Scientist: What surface does this minibinder cover on its target, a bacterial PTS EIIA type-2 domain-containing protein?

Target: MTVRLSELLTPARILVPLHATDKEGVLRELVDVAAVGNGGPSEEVLGAILEREKQFPTGIGYGVAVPHGKTPVLSALVVVAGTTPAPVPYETIDGEPVRLFFLLAGPESCAGSHVKALSRISRLVRREPVRDRLLSARTPEEFYRVLCEAEVP

Starting binder: SPMKPSNVKDQAQVFKNLVDDNDEEHPWTPKDYRLLLKRIRALKRVVDHNIKTDPKNLKFHLEHRALLERLIAKAERKLKAAQ

Predicted structure:
């Protein structure tokens, strides 16, 4: 069974724009949204994201990062997305800074859904027109609409 | 401590998509492929270490070593074609 990004995200978990200008600040902004109403303190979720990032940086290139982590303090997989007005320094495969972020967090019991969501994100954002439309979105609702339209194929 | 199997699987899937999928509008340069190969080889080194230190998950790690070897070979072919 395939999990769609449009089913995992809502406009409430999309930040347009993210306001932070450095890596840790952006990750904290995303985590704060991921942790709301999900039973875990933001610091424990952030710790899991940072620990995973230290193991293997999650910048995949072309201005995109997929920060992710697994923690028992969350009860389910949560996806948070967002864009920054200016590129943020981030360790990436192609050495380019990042404007487009998809954060994933959840318990180890959701590892199957976690890898499927990462796979769908990486395939979606490889397409330049999709990246350009997401980066041009001025509101979370517009970002969500672009995501829904692009994910179908 | 060793990278958990689920995290290895996540990262390997991302690399697989990057190696397999091309954006014809933004083809990767030889430099980009060299950087990608460096990262895939780094993950392979993690898996090689886990084969020795995480016997509970030996089958998983052997399967992912094989996957990463295939991805390295494919990325090397794409690098050669881009030069």
């Amino acid at each position: 069974m395939t999990v769609r990004l449009s089913e995992l995200l809502t406009p409430a978990r999309i930040l347009v724009p993210l306001h932070a200008t450095d890596k840790e600040g952006v990750l904290r902004e995303l985590v704060d949204v991921a942790a709301v109403g999900n039973g875990g303190p933001s610091e424990e979720v952030l710790g899991a994201i940072l620990e995973r990032e230290k193991q293997f940086p999650t910048g995949i290139g072309y201005g995109v990062a997929v920060p992710h982590g697994k923690t028992p303090v969350l009860s389910a997989l949560v996806v948070v997305a967002g864009t920054t007005p200016a590129p943020v320094p981030y360790e990436t495969i192609d050495g380019e800074p990042v404007r487009l972020f998809f954060l994933l967090a959840g318990p180890e019991s959701c590892a199957g859904s976690h890898v499927k969501a990462l796979s769908r994100i990486s395939r979606l954002v490889r397409r330049e027109p999709v990246r350009d439309r997401l980066l041009s979105a001025r509101t979370p609702e517009e970002f969500y609409r672009v995501l829904c339209e692009a994910e179908v194929p | 401590s060793p990278m958990k199997p689920s995290n290895v699987k996540d990262q390997a899937q991302v690399f697989k998509n990057l190696v397999d999928d091309n954006d014809e509008e933004h083809p990767w340069t030889p430099k980009d492929y060299r950087l990608l190969l460096k990262r895939i080889r780094a993950l392979k080194r993690v898996v090689d270490h886990n084969i020795k230190t995480d016997p509970k998950n030996l089958k998983f790690h052997l399967e992912h070593r094989a996957l990463l070897e295939r991805l390295i070979a494919k990325a090397e072919r794409k690098l050669k074609a881009a030069q």

Colleague: Its first two helices and nearby loops cover the target's hydrophobic F56, I93 and V115, along with charged residues such as K70, E108, R123 and R126. All structures and binding outcomes here come from computation, not measurement.

Scientist: Would N to S at binder position 22, with L to W at 43, be a step backward?

Colleague: Yes, predicted binding worsens. Position 22, in a loop, loses a glancing contact with target R126, while W43 in helix 2 meets target F56 as leucine did. Salt bridges to target E108 and R123 also disappear. Either mutation could be responsible.

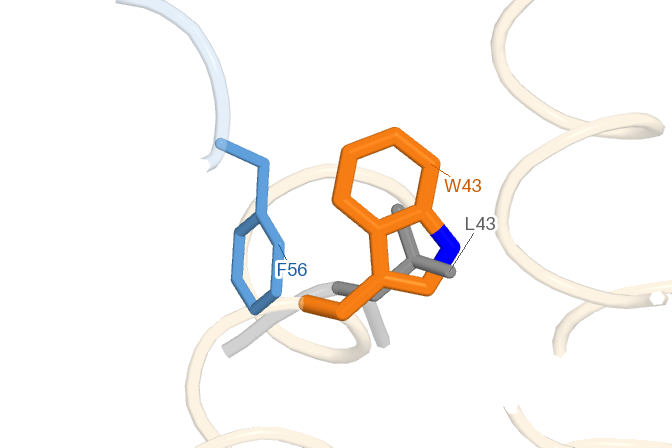
L to W at binder position 43 beside F56, with the old side chain gray, the new one orange and target residues blue. Only one of the repeated predictions is pictured each time, with dashes for its possible hydrogen bonds; the text goes by what most predictions agree on, which may be fewer bonds.

Scientist: With D to Q at 23 and L to F at 35, does the variant hold on as well?

Colleague: No, it is predicted to hold less well. In the loop, Q23 rests on target R126 but lacks aspartate's salt bridge to R131. In helix 2, F35 trades target D94 for I60, G61 and I93, so added hydrophobic contact does not guarantee improvement.

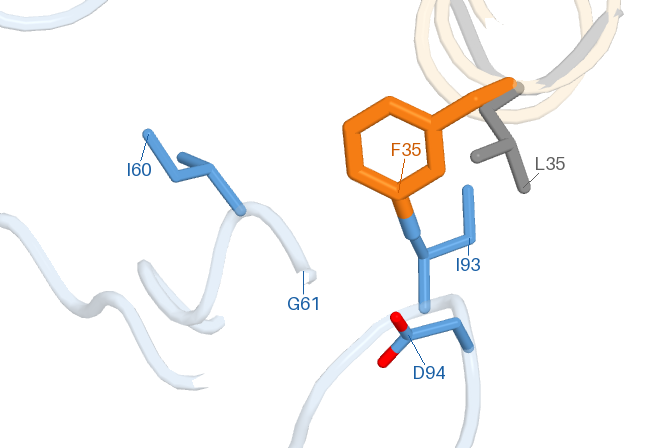
L to F at 35 near target I60, G61, I93 and D94, with the old binder overlaid on the new pose.

Scientist: How would you categorise K to Q at 4 with D to E at 23?

Colleague: Affinity-neutral in the prediction. These loop positions give up salt bridges to target E108 and R131, respectively. Exposed charge pairs compete with water, which may make them dispensable.

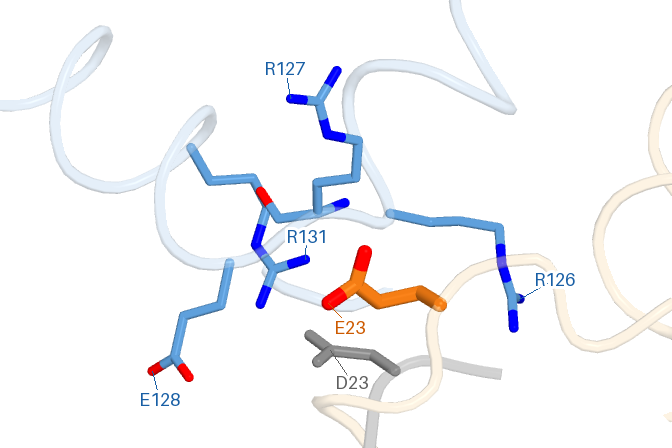
D to E at 23 near target R126, R127, E128 and R131.

Scientist: Does Q to V at 13 with N to H at 17 gain or lose affinity?

Colleague: Neither; computed affinity is conserved. In helix 1, valine keeps glutamine's contacts with target V115 and S119. Histidine drops asparagine's hydrogen bond to target S122 but still bonds to S119.

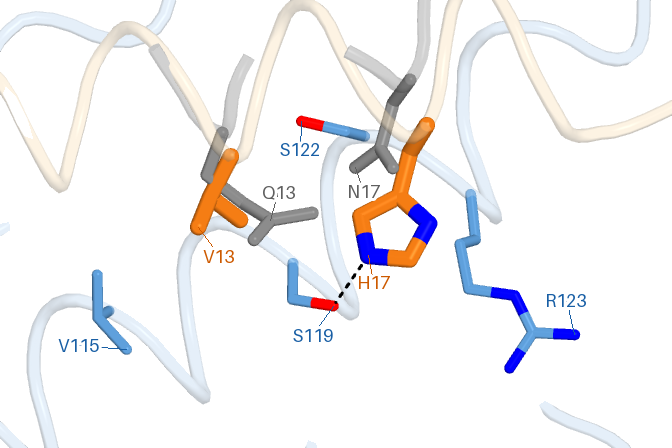
N to H at 17 and Q to V at 13 beside target V115, S119, S122 and R123.

Scientist: Does L to F at 43 retain, exceed or fall short of the starting binding?

Colleague: It is predicted to exceed it, and becomes the parent sequence. Both side chains touch target F56, but a longer, aromatic one plausibly covers that ring better. Binder M3 also reaches target R52, and binder H26 reaches P129.

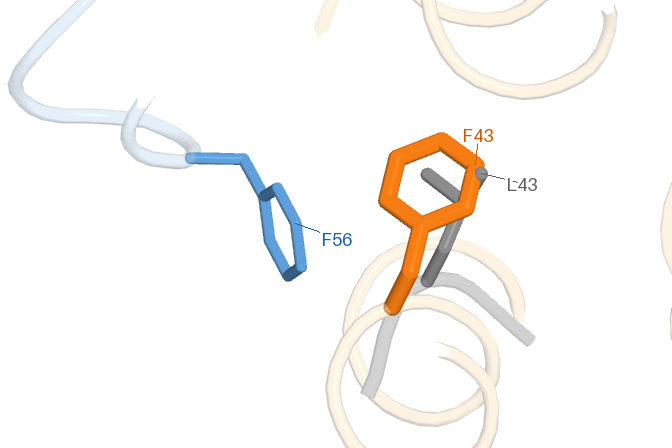
L to F at 43 beside target F56.

Scientist: Can you tell me whether I to V at 40 loses or gains affinity?

Colleague: Neither is predicted, so the parent sequence stays. This helix 2 position makes no lasting target contact with either side chain.

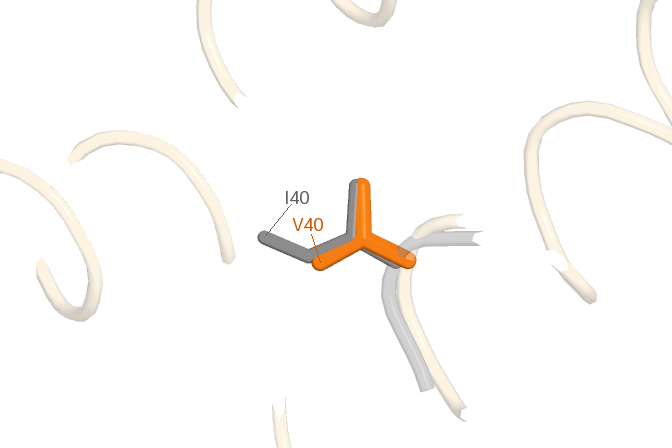
I to V at 40, with no target residue close enough to draw.

Scientist: Would L to I at 35 with F to Y at 43 set the binder back?

Colleague: Yes, predicted binding worsens greatly. I35 keeps target D94 and adds I93, and Y43 still meets F56, so the contacts don't explain it. Tyrosine's hydroxyl may be costly to bury, or isoleucine's branching may strain the helix.

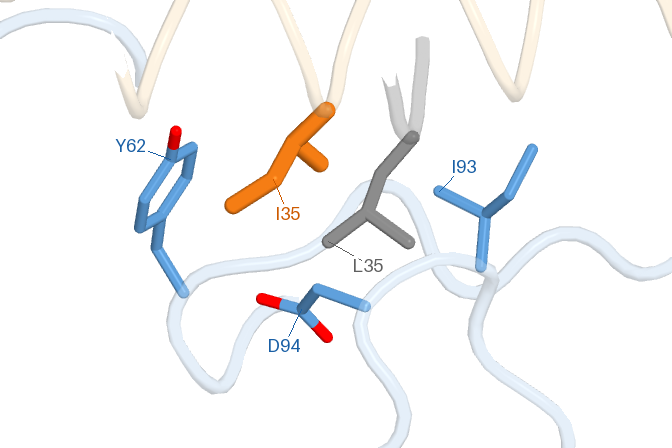
L to I at 35 near target Y62, I93 and D94.

Scientist: Does F to H at 43 alone hold on as well as the parent sequence?

Colleague: No, its modelled hold is weaker. Histidine still touches target F56, but its smaller, polar ring probably suits that hydrophobic partner less well.

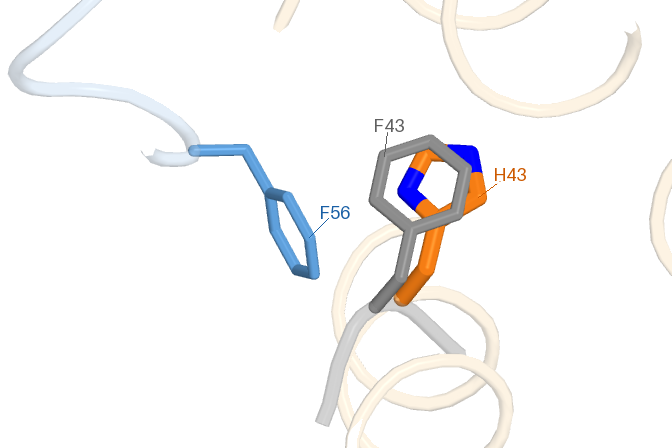
F to H at 43 beside target F56.

Scientist: Which category fits D to E at 23 on its own?

Colleague: Affinity-neutral, as computed. In this parent sequence, D23 only grazes target R126, R127 and E128, and glutamate merely brushes R126. There seems little to disturb.

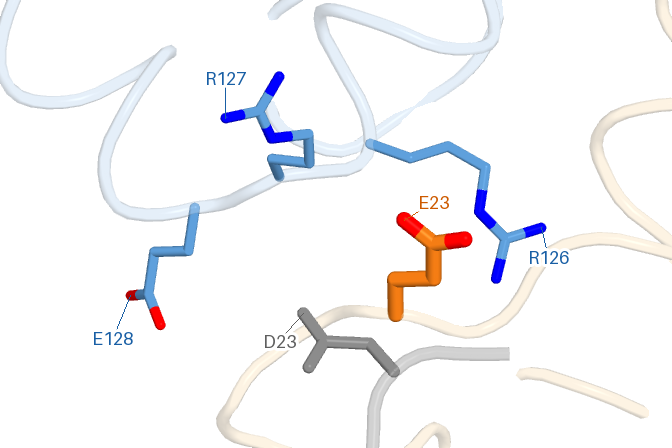
D to E at 23 near target R126, R127 and E128.

Scientist: Does S to G at 6 with V to I at 14 gain or lose affinity?

Colleague: It loses predicted affinity. Glycine gives up serine's hydrogen bond to target E108 and most contact with K70, and may loosen helix 1. Along that helix, position 14 switches from target I60 to L118. The two effects can't be separated.

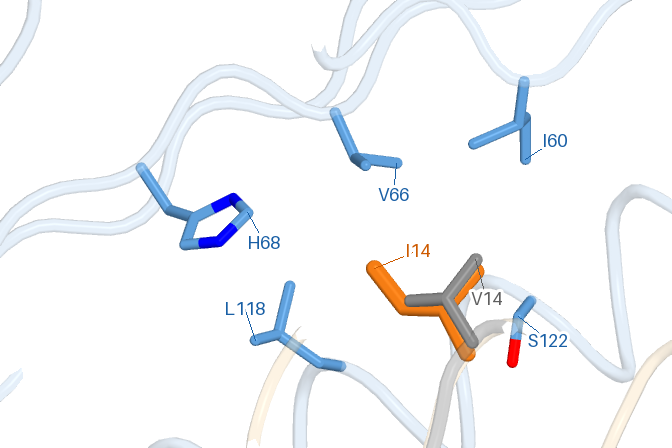
V to I at 14 among target I60, V66, H68, L118 and S122.

Scientist: Does F to Y at 15 match, exceed or fall short of the parent sequence?

Colleague: It matches it in predicted binding. Either ring reaches from helix 1 to target F56 and I93, so there is apparently room for a hydroxyl.

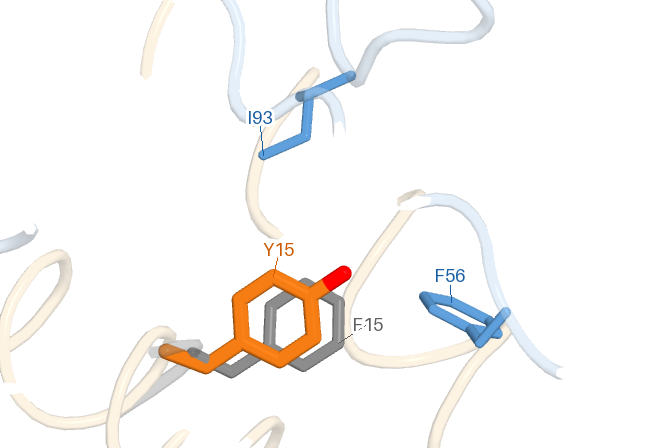
F to Y at 15 beside target F56 and I93.

Scientist: Is there a gain or loss with K to R at 4?

Colleague: Neither is expected. Arginine preserves lysine's positive charge and its salt bridge to target E108.

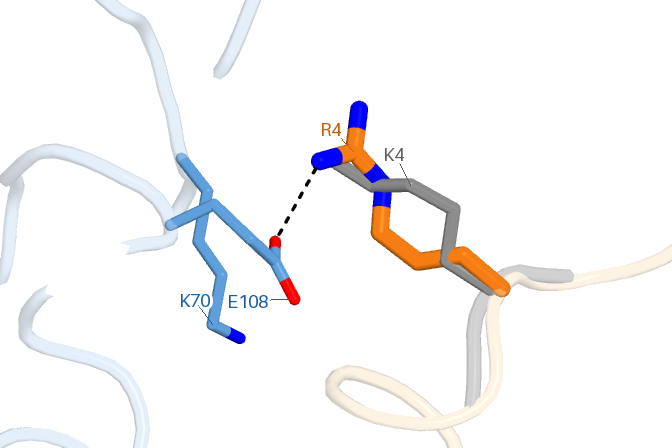
K to R at 4 near target K70 and E108.

Scientist: Would N to L at 17 with H to L at 26 be a step backward?

Colleague: Yes, a large one in the prediction. N17 hydrogen-bonds to target S119 and S122, and loop residue H26 to target E128. Leucine side chains cannot make such bonds; neither stays in contact, and the binder shifts. Losing these polar anchors is a likely cause, though their shares are unknown.

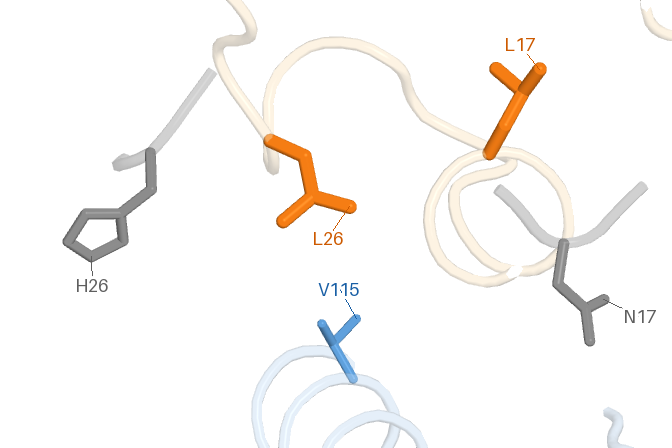
N to L at 17 and H to L at 26 with target V115, the old binder overlaid on the new pose.

Scientist: With S to H at 6 and N to G at 22, is the hold as good?

Colleague: No, it is computed to be weaker. H6 keeps contact with target K70 but loses the bond to E108, and G22 no longer grazes target R126. Binder N7 also loses its hydrogen bond to K70. Both variants replacing S6 disrupt these bonds, but each carries another mutation.

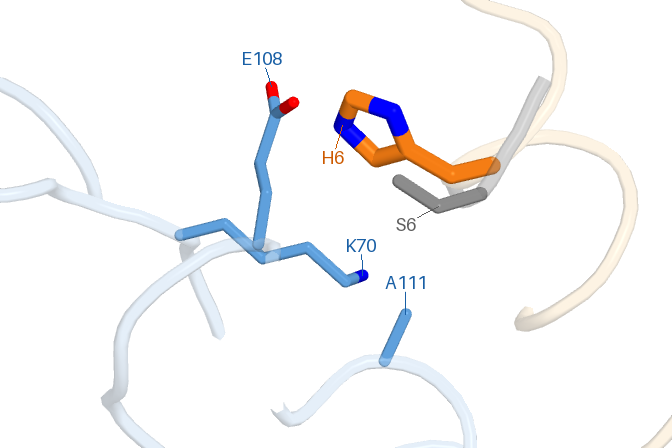
S to H at 6 near target K70, E108 and A111.

Scientist: How would you classify K to E at 4?

Colleague: Affinity-neutral by prediction. Reversing the charge exchanges the salt bridge to target E108 for a hydrogen bond to Q55, further evidence that this bridge matters little.

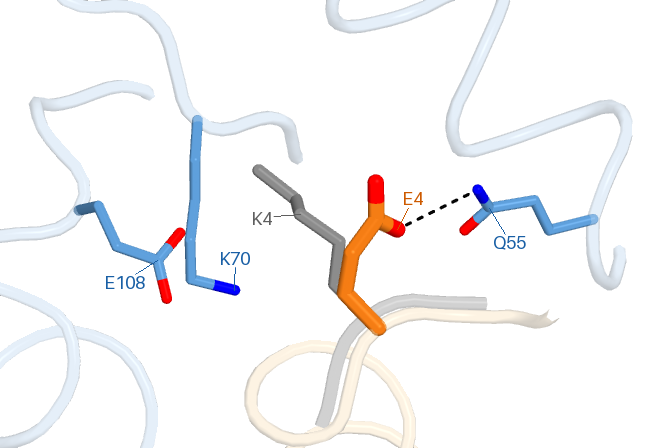
K to E at 4 near target Q55, K70 and E108.

Scientist: Does F to M at 43 gain or lose affinity?

Colleague: Neither; modelled affinity is conserved, and F43 stays. Methionine also lies against target F56, suggesting that nonpolar reach matters more than an aromatic ring.

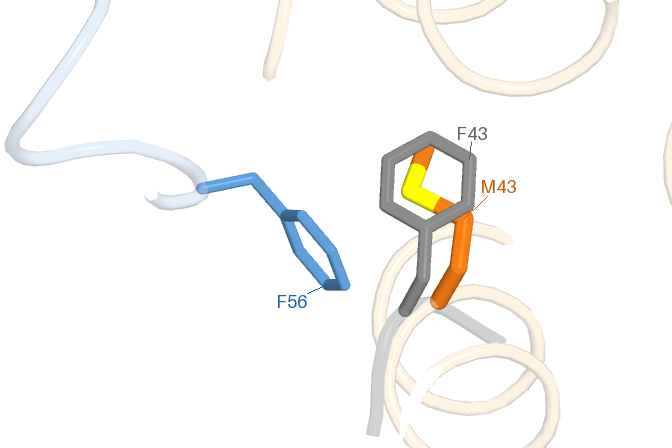
F to M at 43 beside target F56.

Scientist: Does N to W at 7 with L to W at 18 retain, exceed or fall short of the parent sequence's binding?

Colleague: It exceeds it in the prediction and becomes the new parent sequence. N7 touched target R52 and hydrogen-bonded to K70; W7 spreads across E51, R52, Q55 and K70. L18 made a backbone hydrogen bond to target R126; W18 rests on S119 and S122, bonding to S122. Tryptophan's broad ring can cover the carbon stems of polar side chains while its NH donates a hydrogen bond, which may suit these helix 1 sites. The binder also shifts, bringing its V14 onto target V115 and L118, so neither mutation gets sole credit.

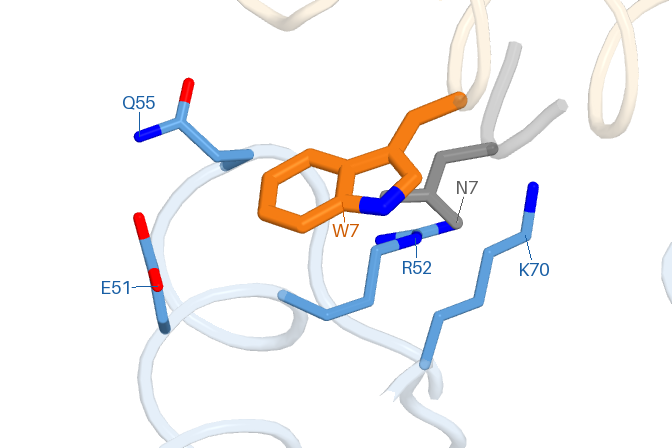
N to W at 7 among target E51, R52, Q55 and K70.

Scientist: Can you say whether K to M at 38 with A to G at 75 loses or gains affinity?

Colleague: Neither is predicted. In helix 2, methionine touches target I93 as lysine did, while position 75 in helix 3 makes no persistent target contact. Binder W18 loses its bond to target S122 without evident cost.

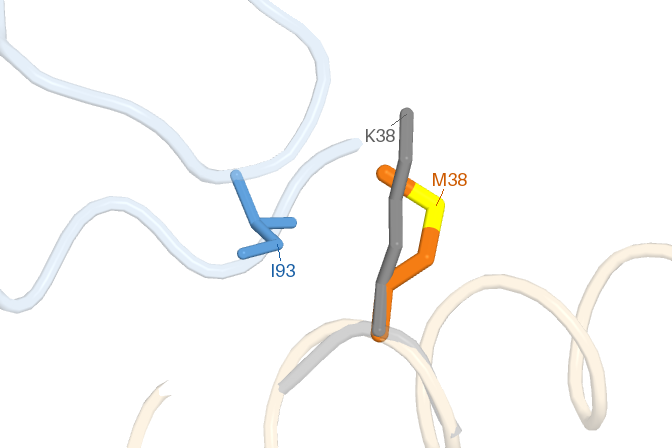
K to M at 38 beside target I93.

Scientist: Which design comes out best overall?

Colleague: The one carrying L to F at 43, N to W at 7 and L to W at 18. It is predicted to bind far better than the start, with a confidently modelled interface.

Final binder: SPMKPSWVKDQAQVFKNWVDDNDEEHPWTPKDYRLLLKRIRAFKRVVDHNIKTDPKNLKFHLEHRALLERLIAKAERKLKAAQ

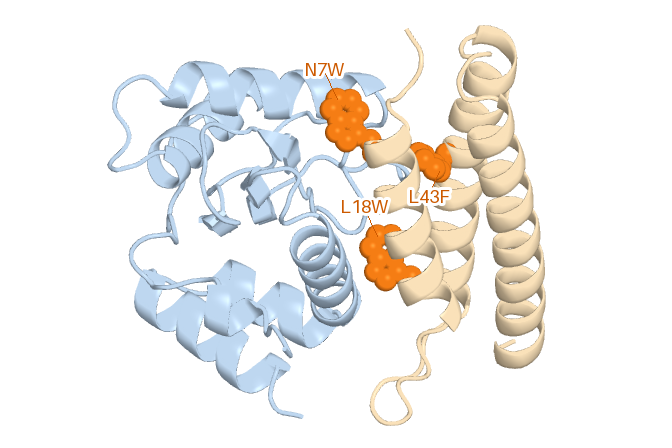
The final complex, with the target pale blue, the binder pale orange and side chains that differ from the start as orange spheres.

Scientist: What does this target want from a binder?

Colleague: The predictions favor nonpolar cover for target F56, supplied by binder M3, F15, A42 and F43. Position 43 does best with phenylalanine or methionine, and 15 accepts tyrosine. They favor tryptophans at 7 and 18 as a pair, alongside V14 against target V115 and L118, and a hydrogen-bonding residue at 17, such as asparagine or histidine, facing S119. In the final model, binder D10 pairs with target K70, while D21, D23 and D32 meet R123 or R126, although the salt bridges tested at 4 and 23 look dispensable in the starting pose.

The predictions argue against histidine at 43 and against leucines at 17 and 26 together. Tyrosine or tryptophan at 43 and replacements of S6 or L35 also call for caution, though those appear only in paired mutations.